Nanobody design against a DUF5659 domain-containing protein

An aspartate at the end of a helix, next to a patch of leucines, marks the binding site on this DUF5659 domain-containing protein from Arcobacteraceae. The binder is a nanobody. All structures and binding effects here are computed, and none is measured.

Target sequence: MNNKTTHLINILTQLLDGKKLSSIDIRASNSNQYFCTIKNNGIELIEVIKPNLTNRGYHLERRLNLSDDNLKKAKQYLDKLKGIV

Starting nanobody: QVQLVESGGGSVQAGGSLRLSCAASGYTSSGRITGWFRQAPGKEREGVAALNKLIGKAYYADSVKGRFTVSLDNAKNTVYLQMNSLKPEDTALYYCAARSGIGGAGLSAGDYAYWGQGTQVTVSA

Modelled complex:
Amino acid sequence: MNNKTTHLINILTQLLDGKKLSSIDIRASNSNQYFCTIKNNGIELIEVIKPNLTNRGYHLERRLNLSDDNLKKAKQYLDKLKGIV
Amino acid sequence: QVQLVESGGGSVQAGGSLRLSCAASGYTSSGRITGWFRQAPGKEREGVAALNKLIGKAYYADSVKGRFTVSLDNAKNTVYLQMNSLKPEDTALYYCAARSGIGGAGLSAGDYAYWGQGTQVTVSA
């Protein structure tokens, strides 16, 4: 299992546990790419802009949209990544 | 529509074990989290254990940690509650329940929309 797939599994598992995540929670270079990959697979994220504590910049906090259809898509993608289907 | 049917209740002596089953039917998105609750005579209903079926994560009340285990059989769409080292204070009517919301503690009864009829567990001294 490659490094990208491992990060995606970790992120999706936390999102399906109802957690809010940002790039700083992932502990990986270019962690925003994983959120983009999730969205490109048809999974809707609710994204909230948060100011950075140490500078004038901003970061995005993400959670899953909790609709039945979206959670089904997220679960299906997680299973695909794990090799279950 | 989600239907929940508990089974496996009965009488056992203290120190014994029982396994409760919660068989679910209907549309599965409404049963993303399965919870186990119990109510003894004269007491409020309390959360015992819960399972997030999407990720396989279990949650337990402090009073049952290390003694009770929740698990899932996907093929049968059935959630189990294995109860070991039973004590008389575990005597109660046990319910399974289902909710579609995720996140937070899974042990608050008010978060659950679907309920079974309950199965009696009696633990004698």

Numbering runs sequentially along each chain, not by an antibody scheme. The aspartate is target Asp17, which shares a helix with Thr13 and Leu16 and is followed by a loop bearing Gly18 and Lys19. The site also includes Arg63 on a strand, Leu66 in a loop, and a helical stretch carrying Asp68, Leu71, Lys72 and Lys75. Each design modifies the best design so far and is compared with it. Replacements are always in the binder.

Design 1. Leu54Pro alters a CDR2 residue that rests against target Lys75 and hydrogen-bonds to it through the backbone. Once this replacement is made, the predicted interaction is severely undermined. No reliable binding pose emerges. Proline restricts the backbone and has no amide hydrogen, so it may distort the loop where it meets Lys75.

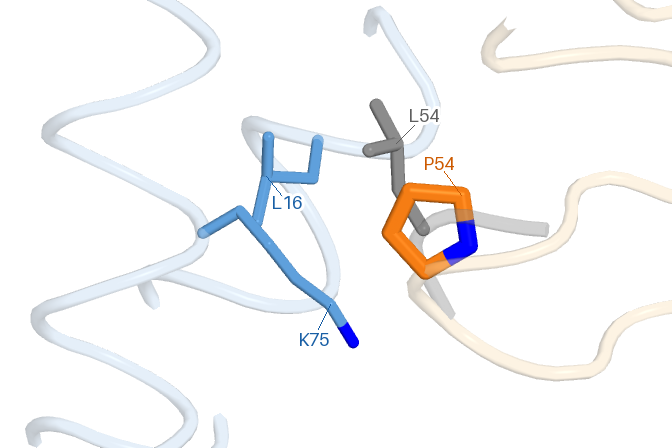
Leu54Pro, overlaid on the earlier pose near Leu16 and Lys75, with the old side chain gray, the new one orange and target residues blue. Each close-up shows one of several predicted models, with close polar atoms joined by dashes; only those that persist from model to model count as bonds in the text.

Design 2. Tyr59Met replaces a CDR2 tyrosine that hydrogen-bonds to target Asp17. The variant is predicted to be a far worse binder than the best design so far. It cannot be placed on the target with confidence. Methionine has no hydroxyl to offer the carboxylate, which suggests that a well-positioned donor matters here.

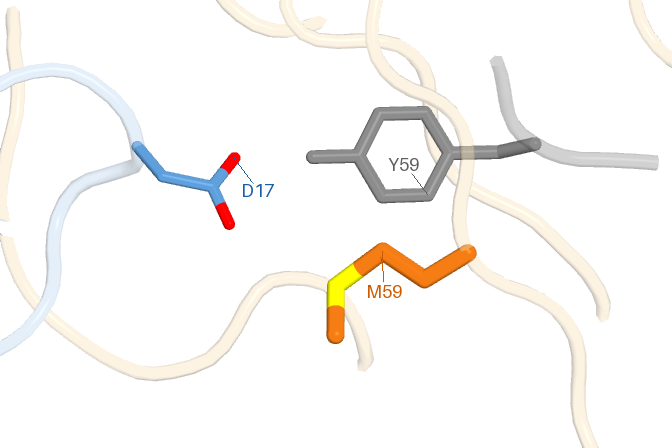
Tyr59Met beside target Asp17.

Design 3. Ile55Asn changes the CDR2 side chain lying against target Thr13, Leu16 and Asp17. According to the structural model, it greatly decreases binding. The pose becomes uncertain, probably because a polar amide is a poor substitute for a hydrocarbon covering this helix surface.

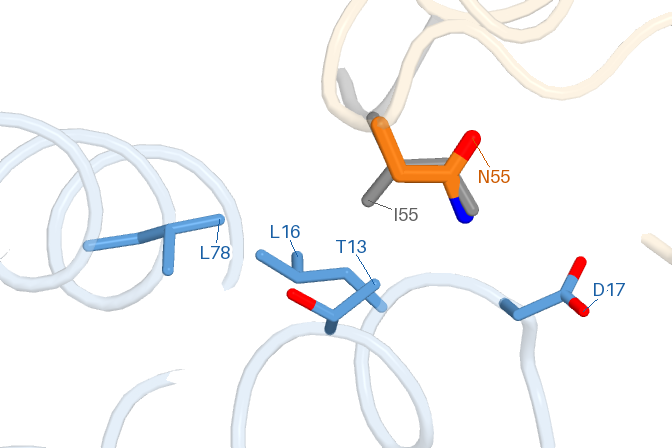
Ile55Asn, overlaid on the earlier pose near target Thr13, Leu16, Asp17 and Leu78.

Design 4. Arg32Tyr replaces a CDR1 arginine that forms a salt bridge with target Asp68 and leans on both Asp68 and Leu71. If the binder takes on this replacement, its engagement with the target will likely be enhanced. Tyr32 touches the same residues and hydrogen-bonds to Asp68, while binder Ile102 now reaches Leu71. A rigid ring plausibly covers this partly hydrophobic surface well enough to outweigh the lost charge pair. Arg32Tyr is carried forward.

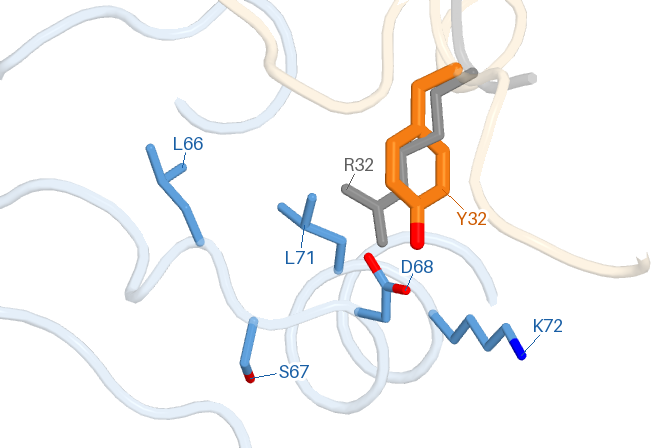
Arg32Tyr among target Leu66, Asp68, Leu71 and Lys72.

Design 5. Ser30Tyr enlarges a CDR1 serine that, in the best design so far, hydrogen-bonds to target Asp68. Introducing it leaves predicted affinity about the same. Tyr30 finds no lasting contact, and binder Ile102 loses touch with Leu71. The serine's hydrogen bond appears dispensable, but the replacement offers no advantage and is not kept.

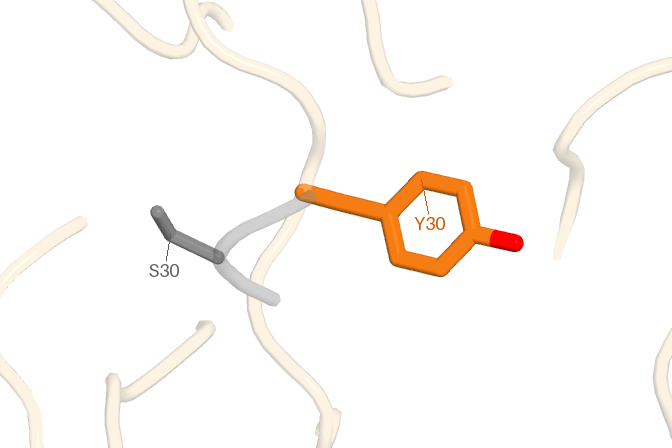
Ser30Tyr, with the earlier binder overlaid on the new pose and no target residue near enough to draw.

Design 6. Tyr32Gly and Ile55Leu come together. Tyr32 hydrogen-bonds to target Asp68 and lies against it and Leu71, while Ile55 covers Thr13, Leu16 and Asp17. With both replacements made, the modelled interaction is much weaker. Gly32 makes no steady contact, Leu55 no longer reaches Thr13, and binder Leu54 comes off Leu16. A new backbone hydrogen bond joins binder Gly104 to Asp17. Lost packing is the likely cause, though the blame cannot be divided between the replacements.

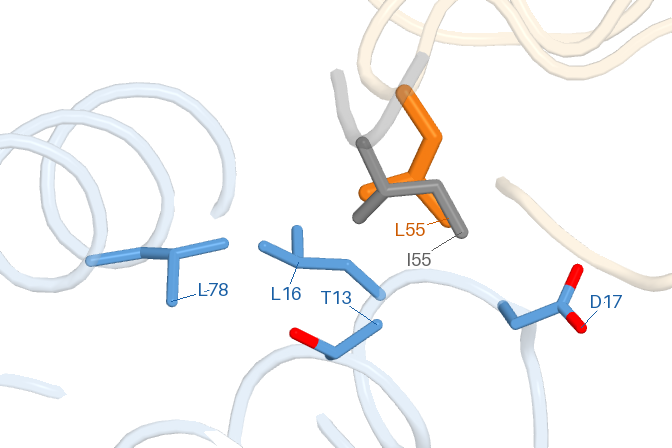
Ile55Leu near target Thr13, Leu16, Asp17 and Leu78.

Design 7. Gly106Lys adds a side chain at a CDR3 position with no consistent target contact. This variant is expected to bind better than the best design so far. Lys106 forms a salt bridge with target Asp17 and a hydrogen bond to its backbone, although binder Ile102 slips off Leu71. The long, positive side chain seems well suited to reaching an acid at a helix end, where backbone carbonyls are also available. Gly106Lys joins Arg32Tyr.

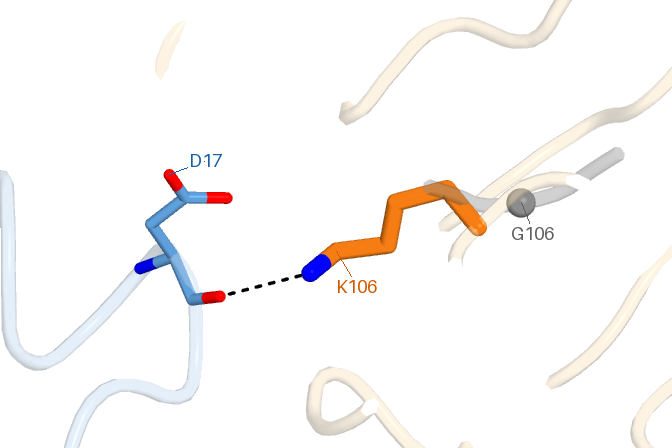
Gly106Lys beside target Asp17.

Design 8. Tyr59Asn shortens the CDR2 residue that hydrogen-bonds to target Asp17 and rests against it. The structural model indicates that this decreases binding. Asn59 has no stable contact, and binder Lys106 loses its salt bridge and hydrogen bond to Asp17, though Ile102 regains Leu71. Asparagine can donate hydrogen bonds but is probably too short here. Together with the methionine result, this suggests that the position needs both reach and a donor.

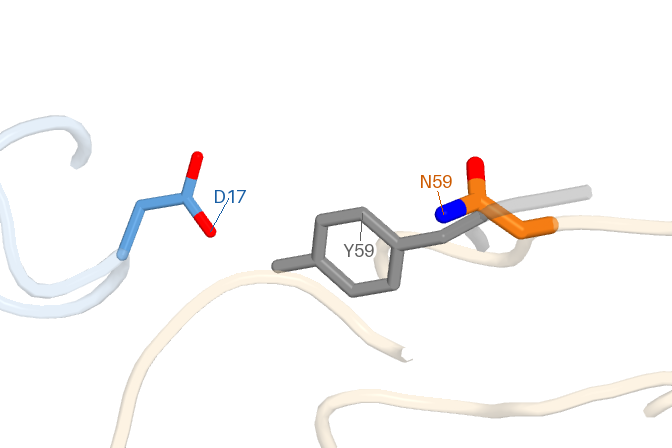
Tyr59Asn beside target Asp17.

Design 9. Gly103Glu places an acid at a CDR3 position that only grazes target Gly18. With this replacement, engagement with the target will likely improve. Glu103 lies along Gly18 and Leu66 and forms a salt bridge with Arg63. Its methylene groups plausibly supply packing while its carboxylate meets a previously unused positive charge. Gly103Glu is kept.

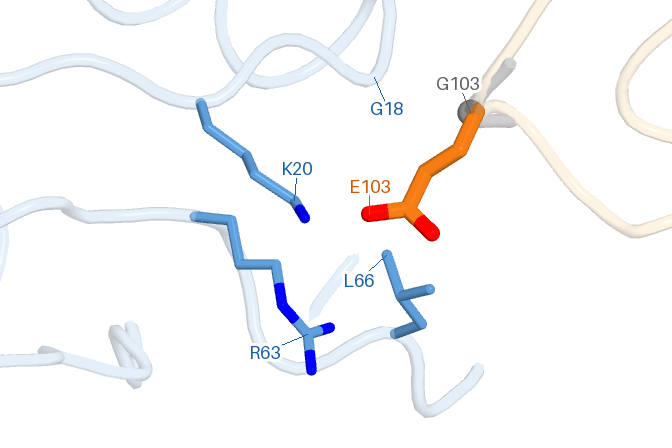
Gly103Glu among target Gly18, Lys20, Arg63 and Leu66.

Design 10. Ser29Asn changes a CDR1 residue in faint contact with target Asp68 and Lys72. Introducing it leaves the computed affinity essentially unchanged. Asn29 just brushes Lys72, so the position seems too peripheral for this exchange to matter. Ser29 stays.

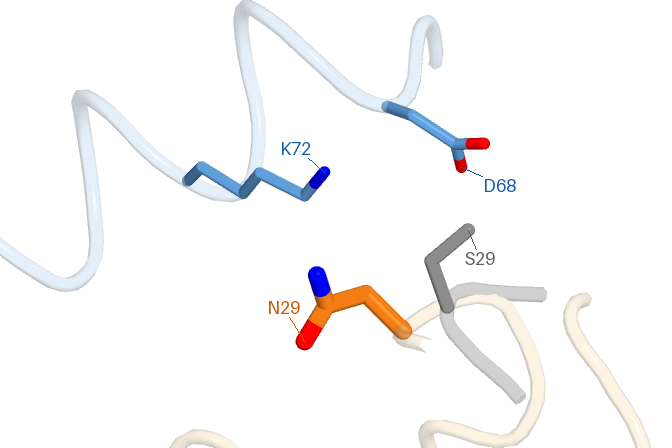
Ser29Asn near target Asp68 and Lys72.

Design 11. Ile102Gly removes the CDR3 side chain that sits against target Leu16, Gly18 and Leu66. Once it is gone, the predicted interaction is badly weakened. Gly102 scarcely touches Gly18 and Leu66. Binder Glu103 loses Gly18 and its salt bridge to Arg63, and Tyr32 exchanges its Asp68 hydrogen bond for one to the Leu16 backbone. Binder Ser29 gains contact with Asp68, and Gly101 a backbone hydrogen bond with Gly18. The rearrangement suggests that isoleucine both fills a hydrophobic patch and holds its neighbors in position.

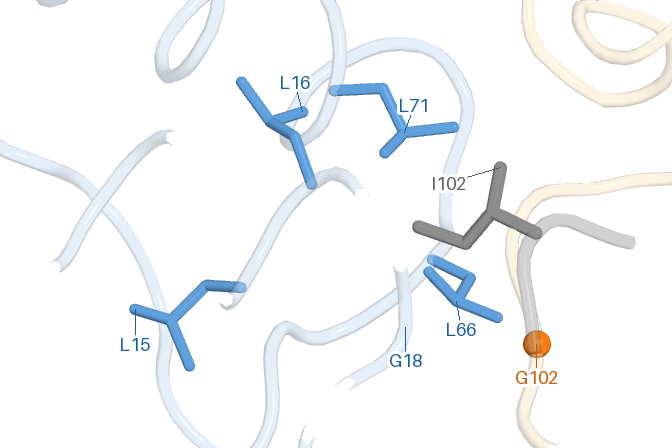
Ile102Gly among target Leu15, Leu16, Gly18, Leu66 and Leu71.

Design 12. Leu54Phe is paired with Lys106Thr. Leu54 contacts target Leu16 and Lys75, with a backbone hydrogen bond to the latter, and Lys106 bonds to the side chain and backbone of Asp17. The variant is predicted to bind far worse than the best design so far. Phe54 keeps the leucine's contacts and adds Leu71, whereas Thr106 no longer holds the target. Losing the lysine probably contributes, given design 7, but the larger ring may also fit poorly, and this pair cannot separate the effects.

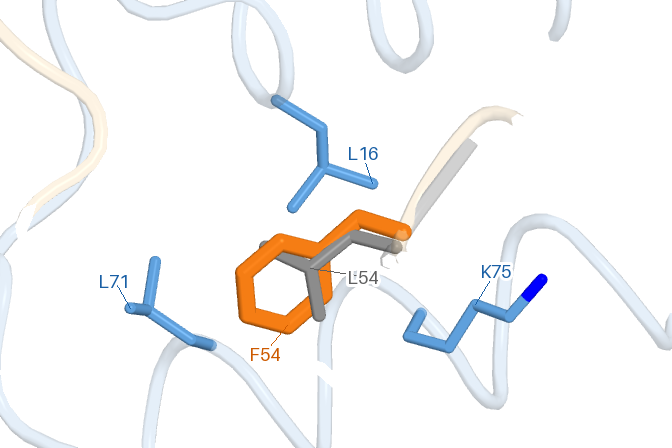
Leu54Phe near target Leu16, Leu71 and Lys75.

Design 13. Tyr32Ser keeps a hydroxyl but removes the ring that lies against target Asp68 and Leu71 and carries a hydrogen bond to Asp68. In the structural model, this reduces binding. Ser32 makes no persistent contact. A hydroxyl so close to the backbone apparently cannot span the gap, and nothing replaces the ring's packing.

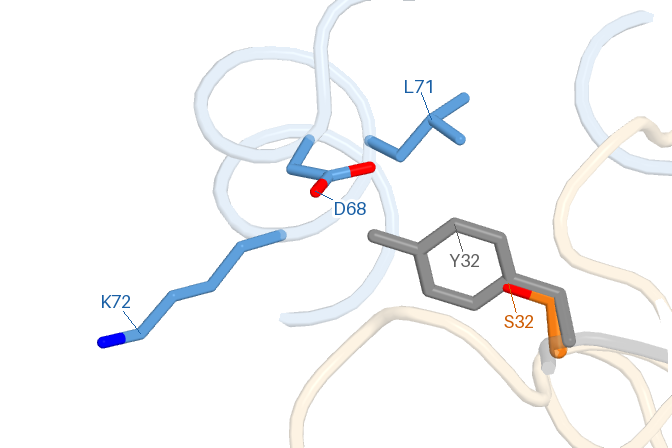
Tyr32Ser near target Asp68, Leu71 and Lys72.

Design 14. Gly31Leu in CDR1 and Gly101Asn in CDR3 replace glycines that have no steady contact with the target. If the binder takes on both, its engagement will likely be enhanced. Leu31 still stands clear, Asn101 only skims target Leu66, and binder Ser30 gains a hydrogen bond to Asp68. These contacts explain little. Replacing glycines may steady the loops, but neither replacement can be credited alone. Both are carried forward.

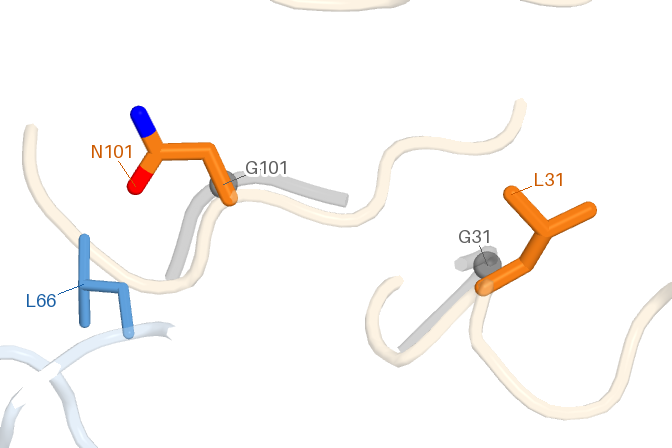
Gly101Asn and Gly31Leu, with target Leu66.

Design 15. Ser29Pro constrains a CDR1 position that lightly touches target Lys72. Introducing it makes little difference to predicted affinity. Pro29 has the same marginal contact, which, like the asparagine result, points to a tolerant position at the rim. Ser29 is retained.

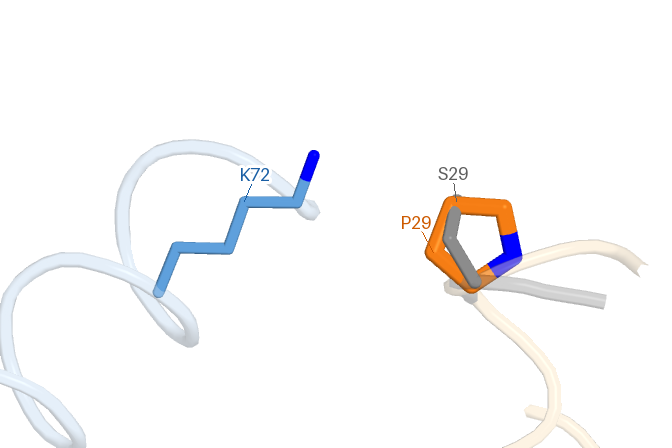
Ser29Pro near target Lys72.

Design 16. Ile102Phe enlarges the CDR3 residue now nestled against target Leu16, Gly18, Leu66 and Leu71. Once this replacement is made, the modelled interaction is sharply undermined. Phe102 keeps all those neighbors and adds Asp17, so lost contacts do not explain the result. With glycine also faring badly, the likely reading is that this space suits a medium-sized aliphatic side chain and a ring crowds it.

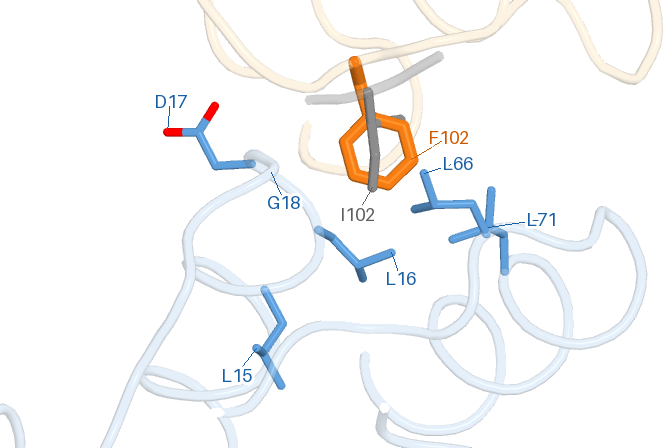
Ile102Phe among target Leu15, Leu16, Asp17, Gly18, Leu66 and Leu71.

Design 17. Tyr32Phe removes the hydroxyl from a residue that hydrogen-bonds to target Asp68 and rests on Leu71. The variant is predicted to bind about as well as the best design so far. Phe32 lies against Asp68, Leu71 and Lys72. Elsewhere in the binder, Ser29 gains a hydrogen bond to Lys72, Ser30 settles against Asp68, and Leu54 against Leu16. Set beside the serine result, this suggests that the ring matters more than the hydroxyl. Tyr32 stays.

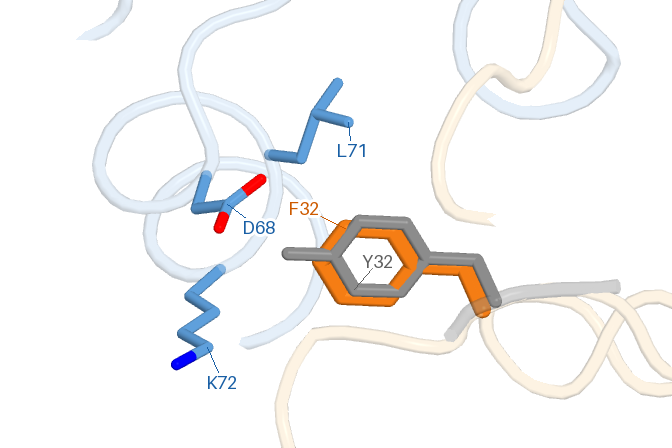
Tyr32Phe near target Asp68, Leu71 and Lys72.

Design 18. Leu54Asp and Tyr59Arg put charges into CDR2. Leu54 leans on target Lys75 and bonds to it through the backbone, while Tyr59 touches and hydrogen-bonds to Asp17. According to the structural model, the pair greatly decreases binding. No trustworthy pose is found, even though each new charge is opposite to that of its target neighbor. The original shapes and packing may matter more than charge pairing, but either replacement could be responsible.

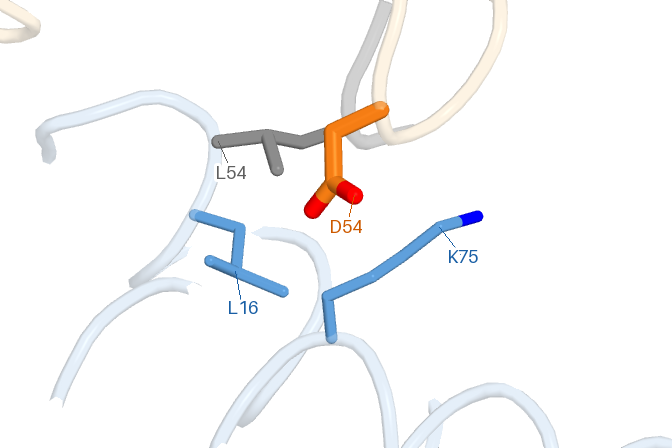
Leu54Asp, overlaid on the earlier pose near target Leu16 and Lys75.

The best design overall is design 14, which carries Gly31Leu, Arg32Tyr, Gly101Asn, Gly103Glu and Gly106Lys. It is predicted to bind far better than the starting nanobody, and its interface is modelled with confidence.

Final nanobody: QVQLVESGGGSVQAGGSLRLSCAASGYTSSLYITGWFRQAPGKEREGVAALNKLIGKAYYADSVKGRFTVSLDNAKNTVYLQMNSLKPEDTALYYCAARSNIEGAKLSAGDYAYWGQGTQVTVSA

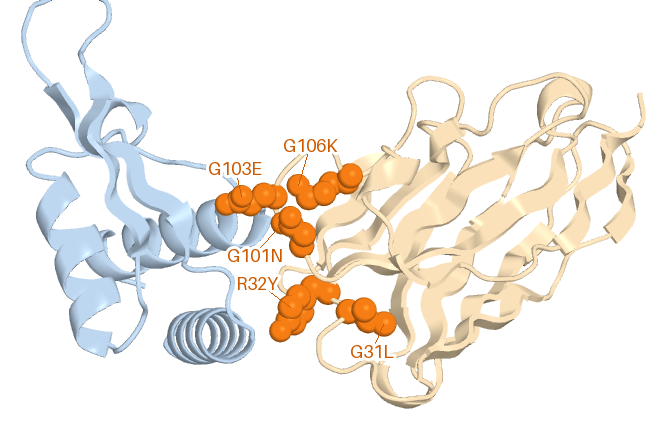
The final complex, with the target pale blue, the binder pale orange and side chains that differ from the start as orange spheres.

The predictions favor a binder that fits the target's leucines closely and surrounds Asp17 with polar partners. Binder Ile102 covers the patch formed by Leu16, Gly18, Leu66 and Leu71, Ile55 covers Thr13 and Leu16, and an aromatic ring at position 32, tyrosine or phenylalanine, lies over Leu71. Target Asp17 is served by the long donor Tyr59 and the positive Lys106, while an acid at position 103 pairs with target Arg63. Binder Leu54 is best left against Lys75. Binder Asn52, which bonds to the Leu16 backbone, and Lys57, which forms a salt bridge with Asp17, are part of the interface but are untested. Leu31 and Asn101 are favored as a pair, and positions 29 and 30 tolerate the replacements tried.

The predictions argue against small side chains at binder position 32, proline at 54, asparagine at 55, methionine or asparagine at 59, and glycine or phenylalanine at 102. They also caution against assuming that an extra contact or an opposite charge will help when it displaces a side chain that already fits.